Engineer: The target is the plasmid stabilization system protein ParE from Burkholderia: MTPAPYRVVFSPEAVDQLSELEARIAARGAPVTAQRYVDAIVTFCEQLDRFPQRGVPREDLLVGLRLTHYRGSTVIAYRITEEQVAVLGIYHGGQDYAADFQSSIDD

The starting nanobody, numbered sequentially along its chain: QVKLQESGGGLVQPGGSLRLSCASSVPRSLTLFMGWYRQAPGKQRELVAGIYKDGSTNYADSVKGRFTISRDDAKNTVFLQMNSLTTEDTAVYYCNAEANYYRSGLQYWGQGTQVTVSS

Analyst: Every structure and binding outcome here comes from computation, with no measurement behind it.

Engineer: Binder Arg28 touches target Gln35 and Asp39, and binder Tyr102 lies against Val9 and Ala86. Does Arg28→Lys/Tyr102→Asp make a better or worse binder?

Analyst: Neither; predicted binding stays comparable, so the start remains the reference. Both new residues only graze ParE, but a new backbone hydrogen bond from binder Asn100 to target Phe10 may compensate.

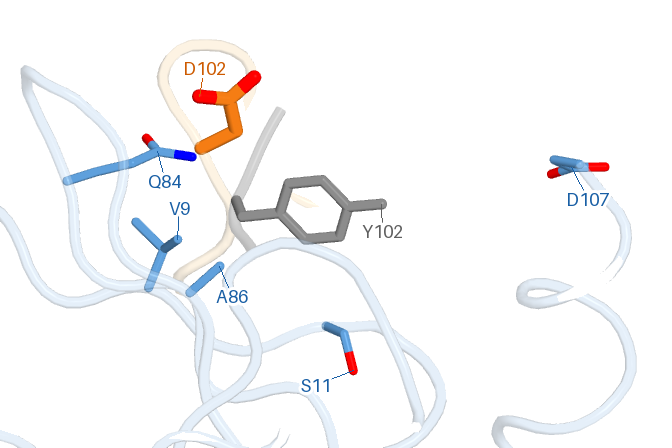
Tyr102→Asp, old side chain gray and new orange, with target residues including Val9, Gln84 and Ala86 in blue. Dashes in these pictures mark polar contacts in a single prediction; only those that persist from model to model count as bonds in the text.

Engineer: Would Leu30→Ile/Tyr101→Phe/Tyr108→Asn help or hurt? On ParE, Leu30 contacts Phe10, Val15 and Val42, Tyr101 meets Ser11 and Pro12, and Tyr108 brushes Val15 and Asp16.

Analyst: Hurt badly, by prediction. No reliable pose emerges. Isoleucine's branching might fit the hydrophobic patch poorly, but no substitution is isolated.

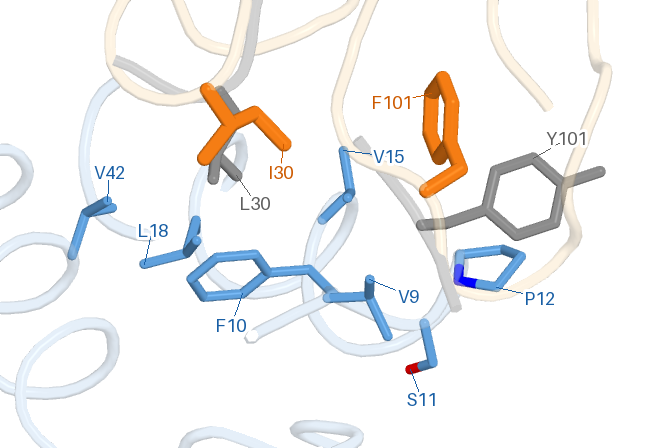
Leu30→Ile/Tyr101→Phe near target Phe10, Pro12, Val15 and Val42.

Engineer: Would Pro27→Ile/Arg28→Lys/Tyr102→Asn mature affinity? Pro27 nestles against target Leu18, Ser19 and Val38.

Analyst: No, predicted affinity erodes sharply, and the binder's placement is uncertain. Lys28 was tolerated in the first mutant, which casts suspicion on replacing proline.

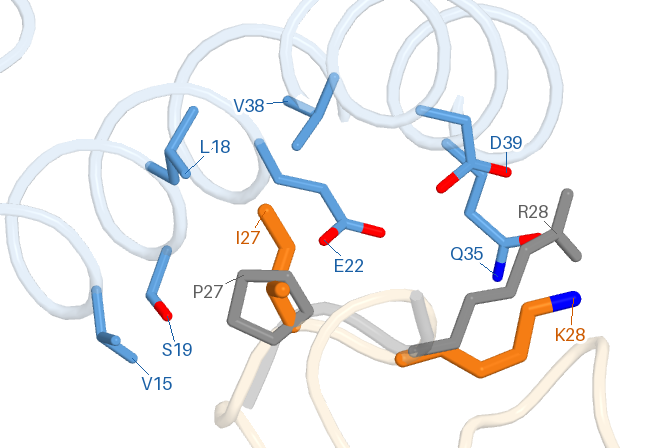
Pro27→Ile/Arg28→Lys near target Leu18, Ser19, Gln35 and Asp39.

Engineer: Is Arg28→Thr/Asn100→Val/Tyr101→Met better or worse? Asn100 hydrogen-bonds to the backbone of target Val8.

Analyst: Far worse in the model, with no dependable pose. Threonine cannot keep the salt bridge to target Asp39, and valine's side chain cannot hydrogen-bond; either could matter.

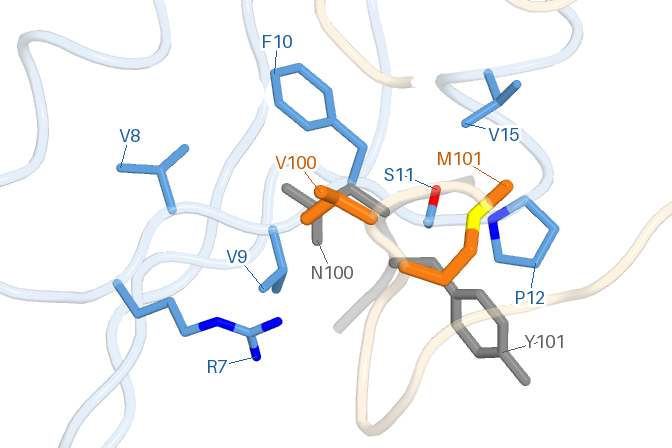
Asn100→Val/Tyr101→Met along target Val8 through Pro12.

Engineer: Would Tyr101→Ser/Tyr102→Trp help or hurt? These tyrosines cover target Val9, Ser11, Pro12 and Ala86.

Analyst: It is predicted to help, and becomes the reference. Ser101 hydrogen-bonds to target Phe10's backbone, while Trp102 covers all four residues plus Leu88. A small polar residue may suit the strand's edge, though the two effects are not separated.

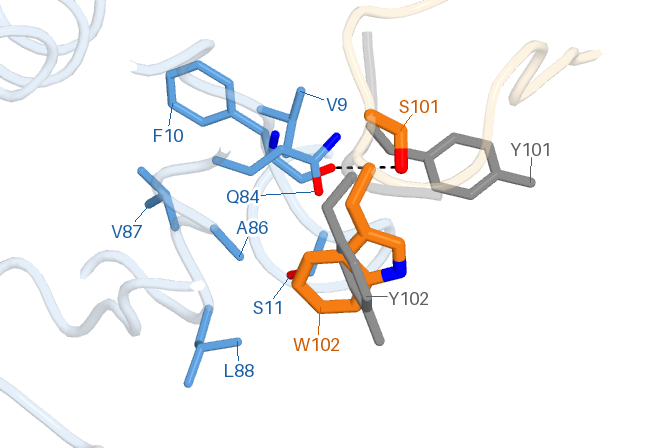
Tyr101→Ser/Tyr102→Trp near target Val9, Phe10, Ala86 and Leu88.

Engineer: Would Trp102→Ala, on that same patch, mature affinity?

Analyst: No, modelled affinity stays flat and the reference stands. Ala102 still touches target Val9 and pairs its backbone with Phe10's, perhaps offsetting the lost ring.

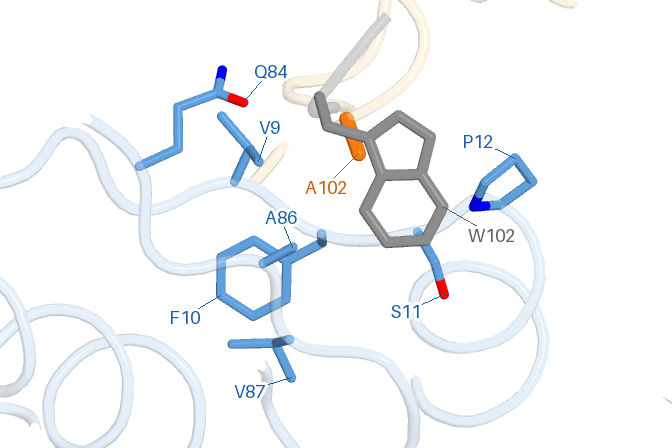
Trp102→Ala near target Val9, Phe10 and Ala86.

Engineer: Ala99 skims target Val15, and Leu106 rests on target Pro12. Is Ala99→Gly/Trp102→Tyr/Leu106→Tyr a better or worse binder?

Analyst: A worse one, as computed. Gly99 loses contact, Tyr102 stays against the target's Val9 strand, and Tyr106 keeps Pro12. These contacts explain little; glycine might loosen CDR3.

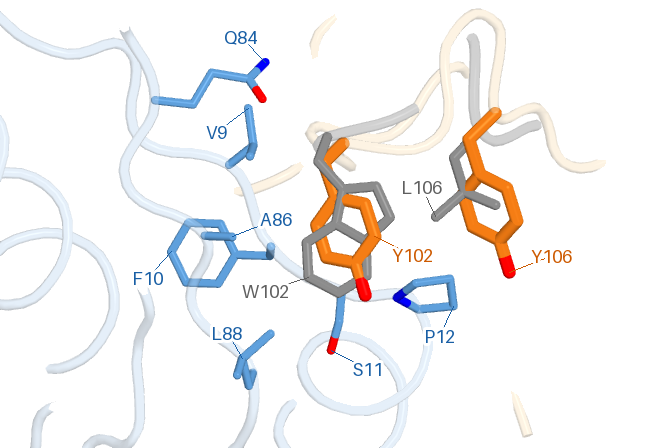
Trp102→Tyr/Leu106→Tyr near target Val9, Pro12 and Ala86.

Engineer: Would Pro27→Ala alone, against target Leu18, Ser19 and Val38, help or hurt?

Analyst: Hurt greatly, the prediction says. Ala27 keeps only Ser19, and binder Ser25 and Ala74 lose backbone hydrogen bonds to target Ser19 and Gln35. Proline's ring probably both fits against the helices and braces CDR1.

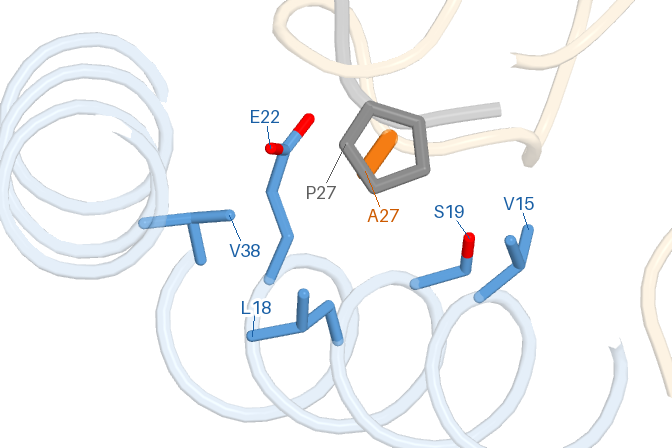
Pro27→Ala near target Leu18, Ser19 and Val38.

Engineer: Ser29 hydrogen-bonds to target Asp39 and touches Val42. Is Ser29→Gly/Ser101→Tyr/Trp102→Tyr affinity-maturing?

Analyst: No, expected affinity falls steeply. Gly29 hardly reaches ParE, and Tyr101 gives up the bond to target Phe10. Losing Ser29's hydroxyl probably compounds the reversal of the earlier gain.

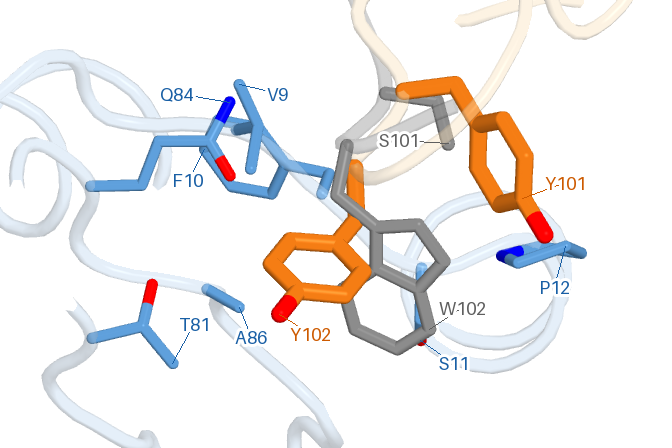
Ser101→Tyr/Trp102→Tyr near target Val9, Ser11, Pro12 and Ala86.

Engineer: Arg103 has no stable contact with ParE. Is Arg103→Asp better or worse?

Analyst: Better by prediction, making it the new reference. Asp103 has no lasting contact either, so contacts do not explain the gain.

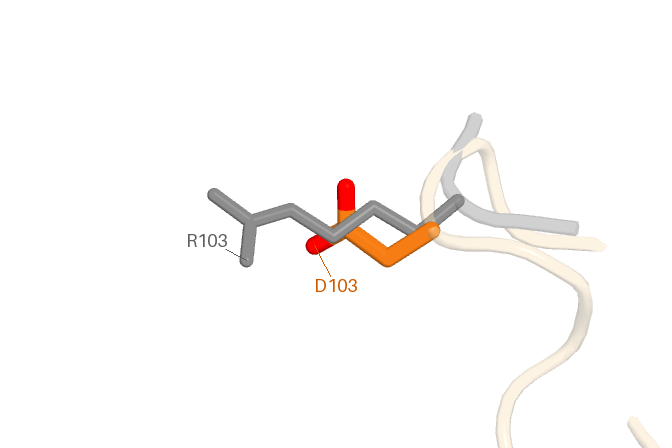
Arg103→Asp, with no target residue near enough to draw.

Engineer: Would Arg28→Gln/Ser29→Phe/Asn100→Ile help or hurt? These residues hydrogen-bond to target Gln35, Asp39 and Val8, respectively.

Analyst: Modelled binding suffers heavily, and no trustworthy pose appears. Removing a charge and two polar side chains together may sacrifice too many bonds.

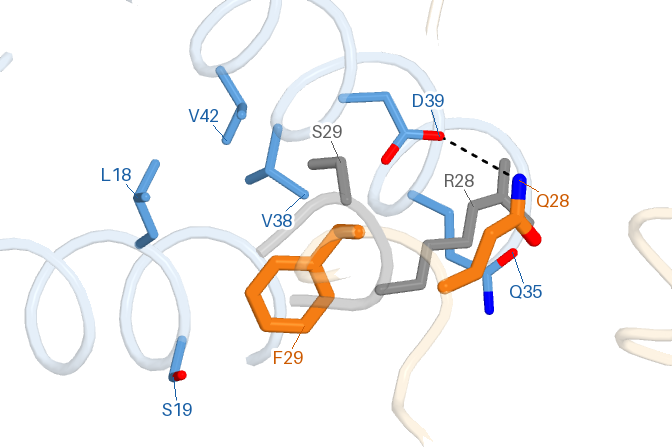
Arg28→Gln/Ser29→Phe near target Gln35, Asp39 and Val42.

Engineer: Would Asn100→Phe alone, beside target Val8, mature affinity?

Analyst: No, computed affinity drops sharply. Phe100 lies against target Val9 and Phe10 without the Val8 bond. Hydrogen bonds form elsewhere, but CDR1 loses one to target Gln35, plus packing against Val15 and Val42. The bulky ring may shift the binder.

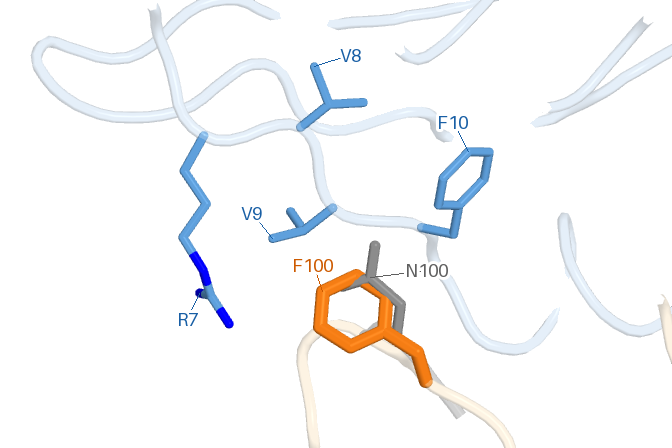
Asn100→Phe beside target Arg7 through Phe10.

Engineer: Is Phe33→Tyr/Glu98→Arg/Trp102→Tyr better or worse? Only Trp102 steadily touches ParE, at Val9 through Pro12, Ala86 and Leu88.

Analyst: Predicted to be better, and it becomes the reference. Tyr102 keeps that patch except Phe10 and Leu88, while Tyr33 and Arg98 make no persistent contact. The contacts reveal neither the cause nor which substitution matters.

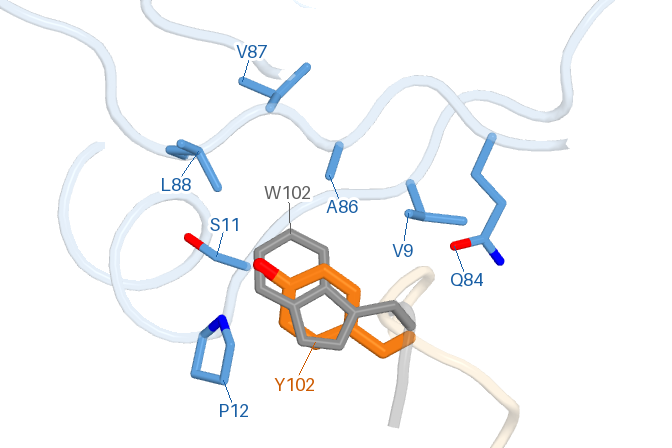
Trp102→Tyr near target Val9, Ser11, Pro12 and Ala86.

Engineer: Would Pro27→Ser/Ser29→Arg/Ser101→Pro help or hurt? The first two meet the target's helices, and Ser101 bonds to its Phe10.

Analyst: Hurt severely, in the model. Ser27 bonds to target Glu22, and Arg29 forms salt bridges with target Asp39 and Glu46. However, binder Arg28 loses its bridge, and positions 100 and 101 lose bonds to the target strand, which probably outweighs the gains.

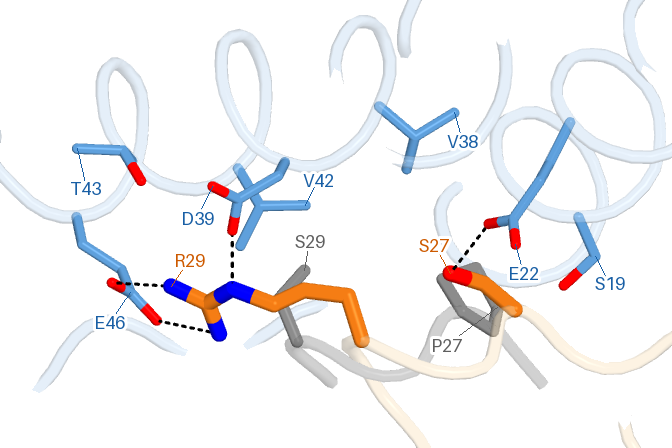
Pro27→Ser/Ser29→Arg near target Ser19, Glu22, Asp39 and Glu46.

Engineer: Would Pro27→Gln/Asp103→Glu/Leu106→Gly mature affinity? Pro27 sits on the target's helices and Leu106 on its Pro12, while Asp103 is unengaged.

Analyst: No, predicted affinity is far lower. Gln27 bonds to target Glu22, and Glu103 reaches Pro12 as Gly106 leaves it. Binder Ser25 and Ala74 again lose their backbone bonds, suggesting that replacing proline contributes.

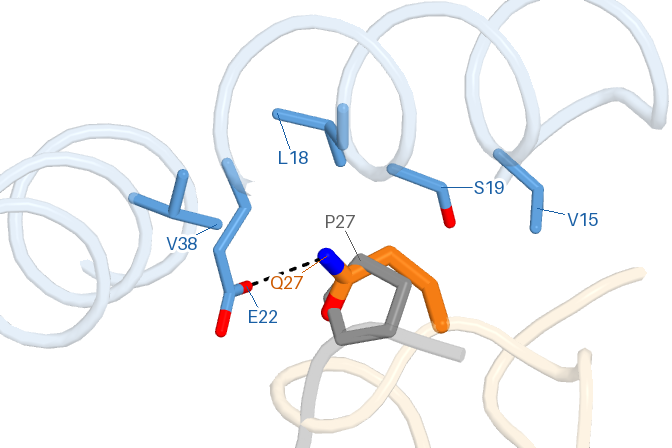
Pro27→Gln near target Leu18, Ser19 and Glu22.

Engineer: Is Pro27→Ala/Ser29→Asp/Tyr102→Arg better or worse? Their current target partners include Leu18, Asp39 and Val9, respectively.

Analyst: Much worse, as modelled. The pose changes: Ala27 disengages, Asp29 meets target Pro12, and Arg102 meets target Arg7. Repulsion between Asp29 and target Asp39 may add to the cost of losing proline.

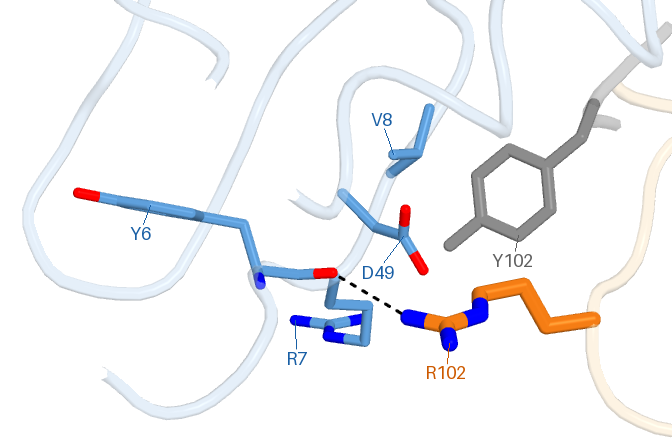
Tyr102→Arg near target Tyr6, Arg7 and Asp49, with the old binder laid onto the new pose.

Engineer: Would Leu106→Val, against target Pro12, help or hurt?

Analyst: It is expected to hurt. Val106 still touches Pro12, though the shorter side chain may fit less snugly.

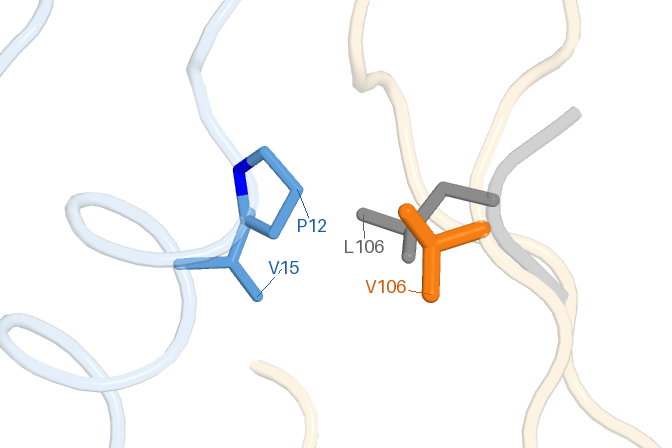
Leu106→Val near target Pro12 and Val15.

Engineer: Which design is best overall?

Analyst: The one carrying Phe33→Tyr/Glu98→Arg/Tyr101→Ser/Arg103→Asp, with position 102 back at tyrosine. It is predicted to bind far better than the start, through a confidently modelled interface: QVKLQESGGGLVQPGGSLRLSCASSVPRSLTLYMGWYRQAPGKQRELVAGIYKDGSTNYADSVKGRFTISRDDAKNTVFLQMNSLTTEDTAVYYCNARANSYDSGLQYWGQGTQVTVSS

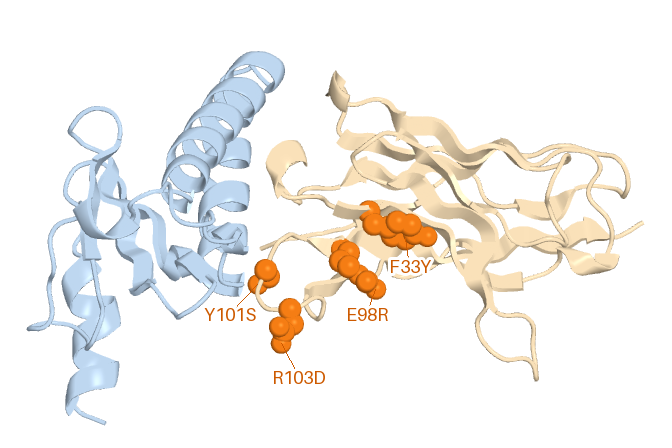
The final complex, target pale blue and binder pale orange, with side chains that differ from the start as orange spheres.

Engineer: What does this target want from a binder?

Analyst: Against ParE's helices, the predictions favor rigid Pro27, positive Arg28 and small polar Ser29 facing target Asp39, and hydrophobic Leu30 on target Phe10, Val15 and Val42. Of these, only Pro27 was changed alone.

Along ParE's strand, they favor compact hydrogen-bonding residues, binder Asn100 and Ser101, with Leu106 covering target Pro12 nearby. Binder position 102 is more forgiving, accommodating tyrosine, tryptophan or alanine. Binder Asp103 is favored, and Tyr33 and Arg98 accompany a gain, all without steady target contacts.

They disfavor replacing Pro27, putting a large hydrophobic residue at 100 or shortening Leu106. Every mutant that altered Ser29 also fared far worse, though always alongside other substitutions.